User: A phenylalanine stands out on a helix among the largely polar residues of this site. The target is an ArnR1-like winged helix-turn-helix domain-containing protein from Nitrososphaerota, possibly just one domain of it, and the binder is a nanobody.

Target: MTPQTKDMQVLGIMHQGANTFDKIQRNLKIDSKELDSILQQLEKRDLIKVIQKQGMFGPKIEIYSTDKGFKEYYS

Starting nanobody: EVQLVESGGGLVQPGGSLTLSCAASGFTFRFRANAWYRQAPGKKRELVAFIGLAGNTDYMDSVKGRFTISRDNAKNSVYLQMNSLRAEDTAVYYCAAIRLSDQSFSWGQGTLVTVSS

Predicted complex (target, then binder):
């Protein structure tokens, strides 16, 4: 069995609906420093987008895969 | 834990320019998003400009083309260049640092920008 790389595992769980740092971390059981680094690299590659939204309890930060992120994940 | 200090506010005529600065201490700006918000008298605080972990930017419509957010991670500083200022831009401007891991927002004390002839 050849496991996916960590960056692709992050994209995969995001495509399943994990749109916050906490949700991604819980699903992958990855430490905060490693996940921060992966997210930074994914953003640099234009594979994810960090978005500020108005939440029920004030501003909220959400993280989404871009079209390029979907294409790279399924390639 | 993060302490943010804004500066650069003041009185300026319509059409003028100002540069706001936000210096951080405690934690570095790495692994965070940053933003400028503003609050005019009697109004709710609103997002003005946003910069993500890798430097991707976004702006409210009314400031696009006039305002520029930037970040210097080496100096732990965020900037807002404001050009072509209008009376409607009068507000207290707040710098924010956002830790994505727990959605925590750290706010500065604010700096007043007054645009008046």
């Amino acid at each position: 069995m050849t496991p996916q790389t960590k960056d692709m595992q992050v994209l995969g769980i995001m495509h399943q609906g994990a749109n916050t740092f906490d949700k991604i971390q819980r699903n992958l059981k990855i430490d905060s420093k490693e996940l921060d680094s992966i997210l930074q690299q994914l953003e640099k590659r234009d594979l994810i987008k960090v978005i500020q939204k108005q939440g029920m309890f004030g501003p909220k930060i959400e993280i989404y895969s871009t079209d390029k992120g979907f294409k790279e994940y399924y390639s | 834990e993060v302490q943010l200090v804004e500066s650069g506010g003041g009185l300026v005529q319509p059409g003028g320019s100002l540069t706001l600065s936000c210096a951080a201490s405690g934690f570095t700006f790495r692994f965070r998003a940053n933003a400028w918000y503003r609050q005019a008298p009697g109004k709710k605080r609103e997002l003005v400009a946003f910069i993500g972990l890798a430097g991707n930017t976004d702006y409210m419509d009314s400031v696009k083309g006039r305002f520029t957010i930037s970040r210097d991670n080496a100096k732990n500083s965020v900037y807002l260049q404001m050009n072509s200022l209008r009376a409607e831009d009068t507000a207290v401007y707040y710098c924010a640092a956002i830790r994505l891991s727990d959605q925590s927002f750290s706010w500065g004390q604010g700096t007043l920008v007054t645009v008046s002839s």

How should I read the comparisons?

Model: Every structure and outcome here is a computed prediction, untested by experiment. Each variant is built on the best design so far and compared with it. Numbering runs sequentially along each chain, without an antibody scheme. The starting nanobody has no reliable placement on the target, so its residues have no assignable contacts.

User: Does L100W, in the binder's CDR3 loop, strengthen its hold on the target?

Model: No, predicted binding gets weaker. Tryptophan offers a broader hydrophobic surface than leucine, but the binder's placement stays uncertain, so no contact explains the decline. L100 stays.

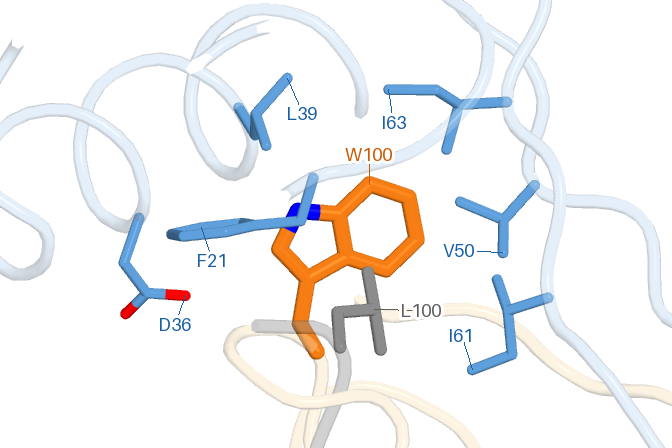
L100W near target F21, D36, L39, V50, I61 and I63, with the old side chain gray, the new one orange and target residues blue. Dashes in these pictures mark polar contacts in a single prediction; some don't hold up in repeat predictions, and the text doesn't count them.

User: After L53Y in CDR2, does the binder attach better than before?

Model: No, it is predicted to attach less well. A branched aliphatic side chain becomes a longer aromatic one with a hydroxyl, and there is still no dependable binding geometry to interpret. Leucine is kept.

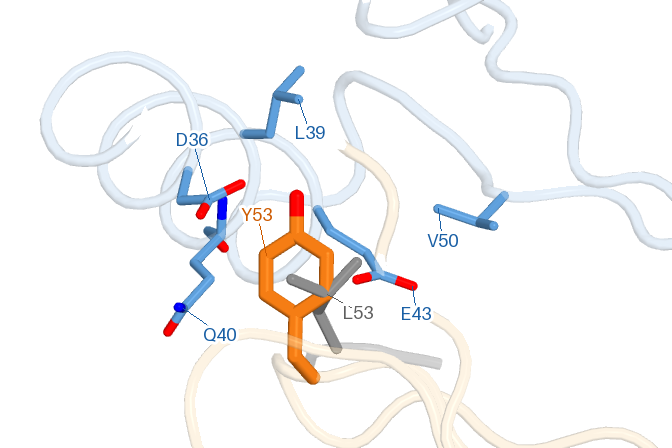
L53Y with target D36, L39, Q40, E43 and V50.

User: F31L+F50D+F105W replaces a phenylalanine in each CDR. Would this variant bind more weakly than the best design so far, or more strongly?

Model: More weakly, the prediction suggests. It removes two aromatic rings, enlarges another and adds a negative charge, without settling onto the target. No single substitution can take the blame, and none is kept.

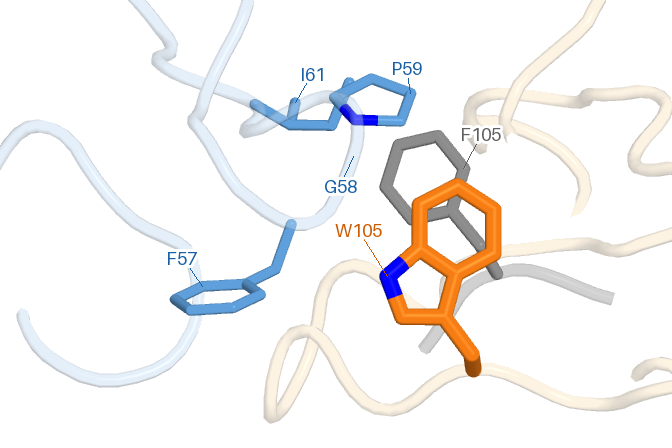
F105W with target F57, G58, P59 and I61.

User: Verdict on A54K, in CDR2?

Model: Detrimental, as modelled. Alanine's methyl group gives way to a long, flexible, positively charged side chain. The binder's position remains too uncertain to say why that hurts, and A54 stays.

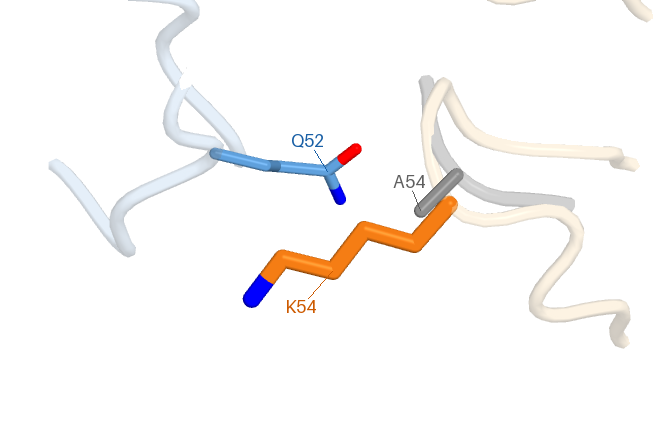
A54K near target Q52, with the old binder laid onto the new pose.

User: Does F105Y, in CDR3, sacrifice binding strength?

Model: Yes, predicted strength drops. Tyrosine adds only a hydroxyl, which generally needs a hydrogen-bond partner if buried. Without a trustworthy placement, whether that matters here is unknown. F105 is retained.

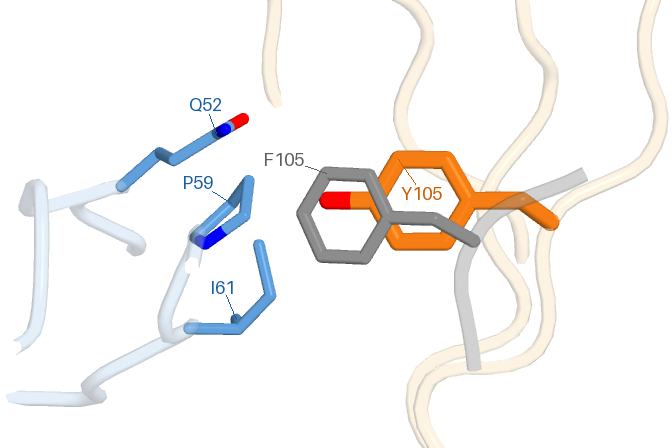
F105Y with target Q52, P59 and I61.

User: Does A54Y, putting a ring in CDR2, damage the interface?

Model: Yes, binding is expected to suffer, and the complex remains poorly defined. Both lysine and tyrosine fare worse than alanine, which may mean that this position prefers a small side chain. The starting sequence is still the best design so far.

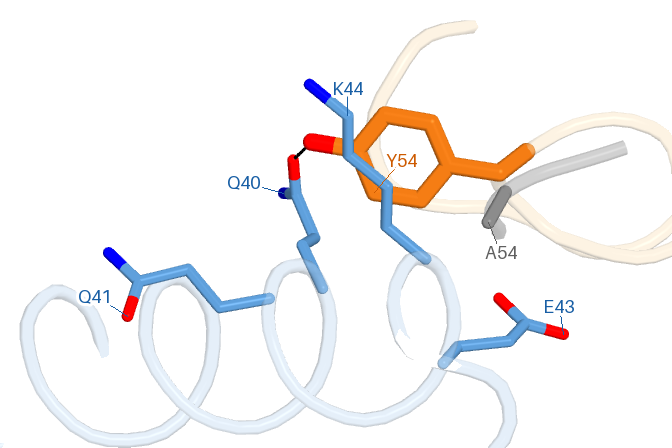
A54Y with target Q40, Q41, E43 and K44.

User: Does F31W, in CDR1, give the binder a stronger grip?

Model: No, the computed grip weakens. The position stays aromatic but grows bulkier, and no reliable contacts emerge to account for the result. F31 stays.

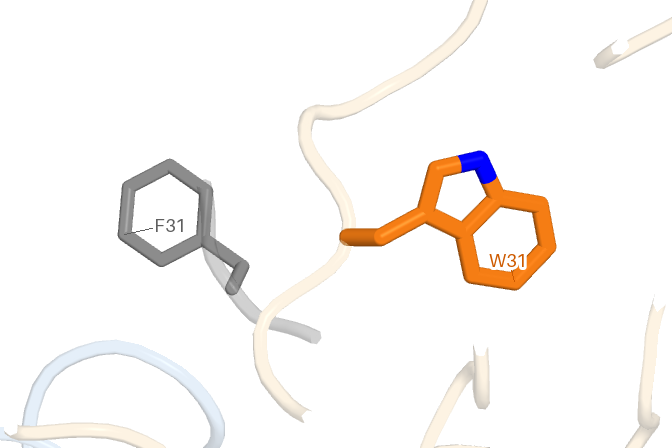
F31W, with the old binder laid onto the new pose.

User: With S101K in CDR3, does the binder attach better?

Model: Yes, it is predicted to attach far better, and it now takes a definite position on the target. Binder K101 rests against target F21, that helical phenylalanine, and target S32. Lysine's long hydrocarbon stem can plausibly reach a ring that serine cannot. This variant becomes the best design so far.

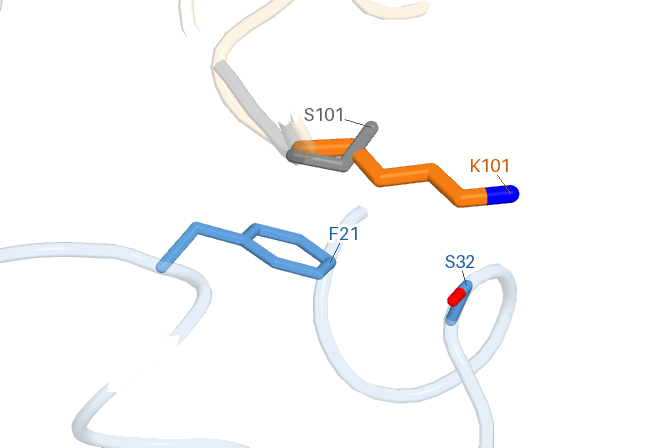
S101K with target F21 and S32.

User: Binder G52, in CDR2, only grazes target E43. Would G52T bind more weakly or more strongly?

Model: More weakly, by prediction. T52 hydrogen-bonds to target E43 and lies against both E43 and V50, while binder N56 gains a hydrogen bond to E43. However, binder L53 loses contact with target L39, and the backbones of binder L53 and A54 lose their hydrogen bonds to E43. The added side chain seems to shift the loop, costing more than it gains in this setting. G52 stays.

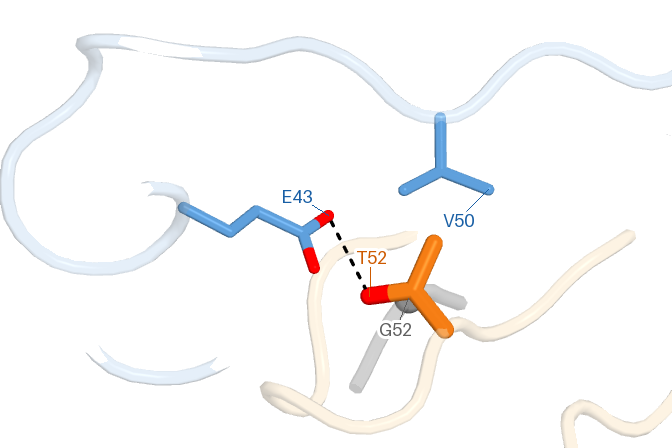
G52T with target E43 and V50.

User: Binder L53 sits against L39 and Q40 on a target helix, and its backbone hydrogen-bonds to target Q40 and E43. Verdict on L53S?

Model: Severely detrimental in the prediction, with the binder no longer reliably placed. Serine has the same backbone groups but is small and polar, so leucine's nonpolar bulk probably helps hold this loop against the helix. L53 is kept.

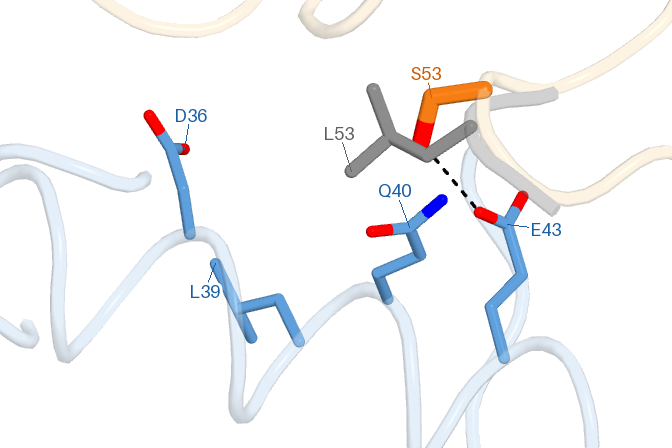
L53S with target D36, L39, Q40 and E43.

User: Binder N56, in CDR2, leans on target E43 and hydrogen-bonds to its backbone. Does N56G sacrifice strength?

Model: Yes, modelled strength is lost. G56 makes only a glancing contact with E43, and the hydrogen bond disappears. Removing the amide side chain is the likely cause, and glycine may also loosen the loop. N56 stays.

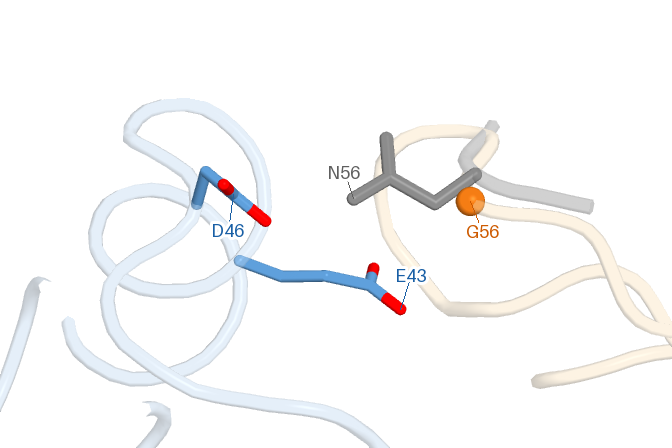
N56G with target E43 and D46.

User: K101E reverses the charge of the binder residue touching target F21 and S32. Does it damage the interface?

Model: Yes, predicted binding suffers. E101 still meets F21 but no longer S32. Glutamate may have enough of a stem to contact the ring, while its shorter reach, or its negative charge near target D22, suits the spot less well. Lysine is retained.

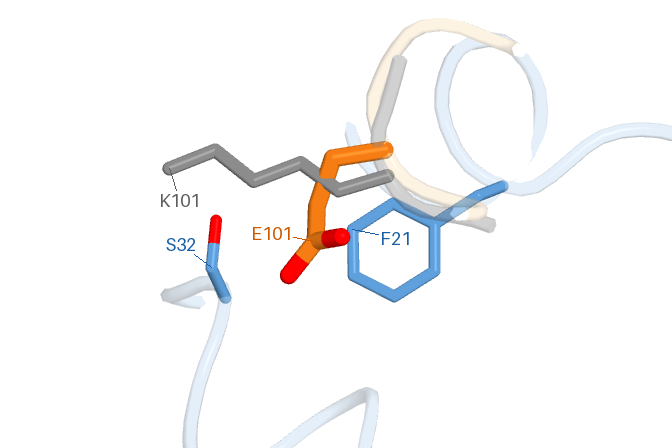
K101E with target F21 and S32.

User: In the binder's CDR1, F29 has no consistent target contact and F31 touches target D36, while G52 in CDR2 skims target E43. Does F29P+F31S+G52T strengthen the hold?

Model: No, binding is computed to weaken. P29 makes no lasting contact, S31 still touches D36, and T52 again hydrogen-bonds to E43 and contacts target E43 and V50. Binder framework residue Y37 now meets target P59, but binder L53 leaves target L39 and binder N56 stops leaning on E43. This partly resembles G52T alone, though losing the F31 ring could also contribute. The set is not carried forward.

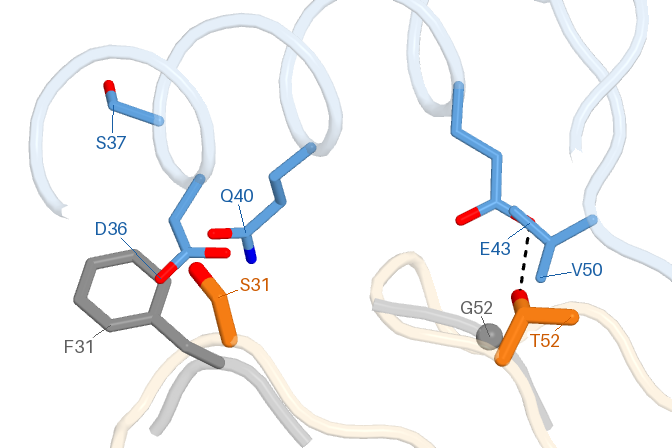
F31S and G52T with target D36, S37, Q40, E43 and V50.

User: L53N changes the binder leucine lying against target L39 and Q40. Does it attach better afterward?

Model: No, it is predicted to attach far less well, and its position on the target becomes uncertain. Asparagine is close to leucine in size but polar. Together with the serine result, this suggests that the position needs hydrophobic character, and the earlier tyrosine hints that shape matters too. L53 stays.

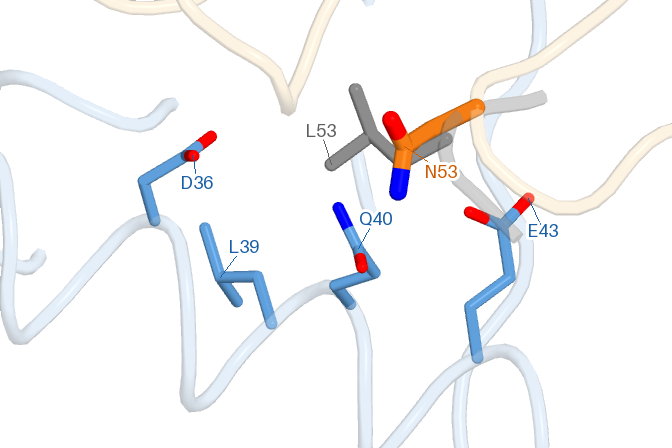
L53N with target D36, L39, Q40 and E43.

User: Binder A33 in CDR1 and D102 in CDR3 have no persistent target contacts, and G52 just brushes target E43. Would A33H+G52T+D102G bind more weakly or more strongly?

Model: More strongly, according to the prediction. H33 and T52 both contact V50 on a target strand, T52 also touches and hydrogen-bonds to E43, and the G102 backbone hydrogen-bonds to target D22. Elsewhere, binder Y37 meets target P59, and binder N56 and K101 gain hydrogen bonds to target E43 and Q25, respectively. In exchange, binder L53 loses its contact with target L39 and its backbone bond to E43, and N56 no longer rests against E43.

Removing the aspartate may ease repulsion from D22, while histidine may fill space beside V50. Since G52T alone is unfavorable, one or both companions probably tip the balance, but neither is tested separately. All three join S101K in the best design so far.

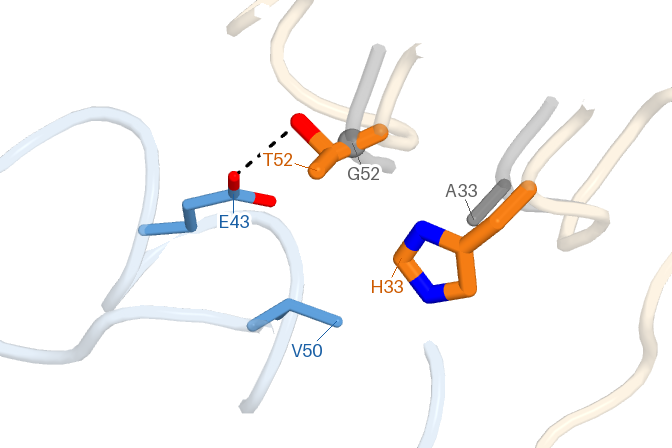
G52T and A33H with target E43 and V50.

User: Binder F31 lies against D36 on a target helix. Verdict on F31M?

Model: Neutral, as predicted binding stays about where it is. M31 keeps the D36 contact, suggesting that a flexible nonpolar side chain can cover this surface about as well as a ring. With no clear gain, F31 stays.

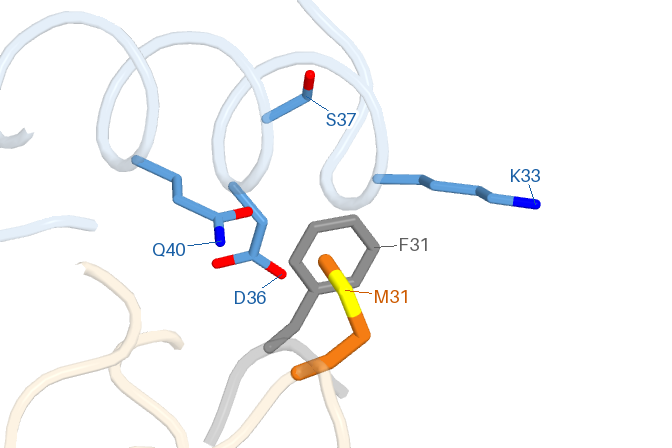
F31M with target K33, D36, S37 and Q40.

User: Binder F50, in CDR2, covers target strand residues V50, Q52 and I61. Binder N56 hydrogen-bonds to target E43, and the G102 backbone to target D22. Does F50I+N56I+G102S sacrifice strength?

Model: Yes, a great deal of predicted strength goes, along with any dependable placement. Isoleucine lacks phenylalanine's broad face and asparagine's hydrogen-bonding amide, and serine restricts the backbone more than glycine does. Any of these could matter, and their effects cannot be separated. None is kept.

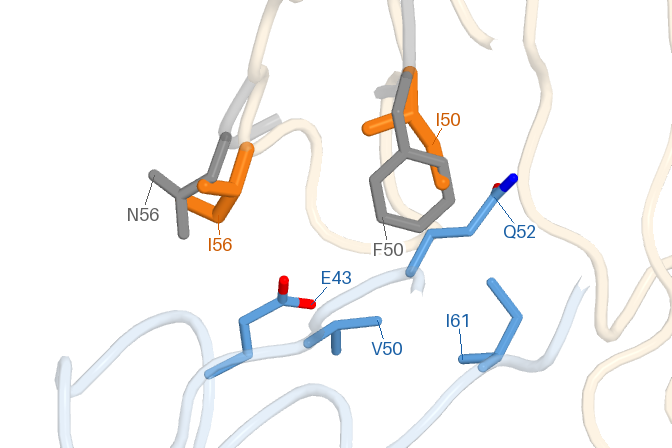
F50I and N56I with target E43, V50, Q52 and I61.

User: Binder F29, in CDR1, makes no sustained contact with the target. Does F29P by itself damage the interface?

Model: No, it is expected to benefit binding. P29 has no regular target partner either, so contacts do not explain the gain. Proline might restrain CDR1 in a useful shape. Its earlier appearance in a losing combination shows that a group's result need not apply to each member. F29P is carried forward.

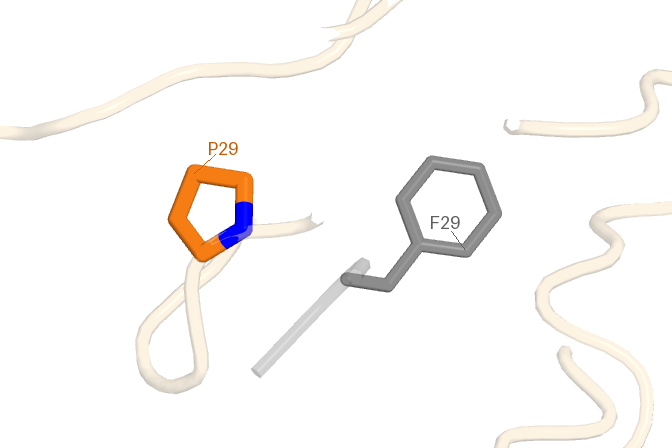
F29P, with the old binder laid onto the new pose.

User: Which design comes out best overall?

Model: The one carrying F29P+A33H+G52T+S101K+D102G. It is predicted to bind far better than the start, although confidence in its modelled interface is only moderate.

Final nanobody: EVQLVESGGGLVQPGGSLTLSCAASGFTPRFRHNAWYRQAPGKKRELVAFITLAGNTDYMDSVKGRFTISRDNAKNSVYLQMNSLRAEDTAVYYCAAIRLKGQSFSWGQGTLVTVSS

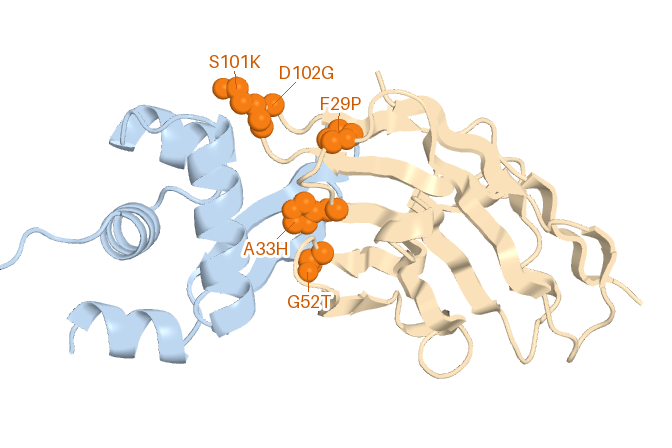
The whole final complex, with the target pale blue, the binder pale orange and side chains that differ from the start as orange spheres.

User: What does this target want from a binder?

Model: Around target F21, the predictions favor a long, positively charged side chain at binder position 101, where lysine lies on the ring and hydrogen-bonds to target Q25. Beside it, binder L100 bridges target F21 and I61, and G102 offers its backbone to target D22.

Along the target helix bearing Q40 and E43, they favor leucine at binder position 53, probably a small residue at 54, and a hydrogen-bonding asparagine at 56. Binder T52 also bonds to E43, but is favored only in the company of H33 and G102. Position 31 accepts phenylalanine or methionine against target D36.

The target's strands are met largely by aromatic and aliphatic side chains. Binder H33 and F50 cover target V50, binder F50, I98 and F105 meet target I61, and binder Y37, F105 and W107 gather on target P59. Binder Y37 and Q103 add hydrogen bonds to target Q52 and the I61 backbone, respectively. Most of these contacts are not tested individually.

The predictions argue most strongly against small polar residues at binder position 53 and against F50I+N56I+G102S. They also disfavor glutamate at 101 and glycine at 56, and larger aromatics do not help the starting design. Binder R30 lies near the like charge of target K33, a possible but untested liability. Overall, they favor nonpolar cover supported by hydrogen bonds, with each new contact weighed against those it displaces.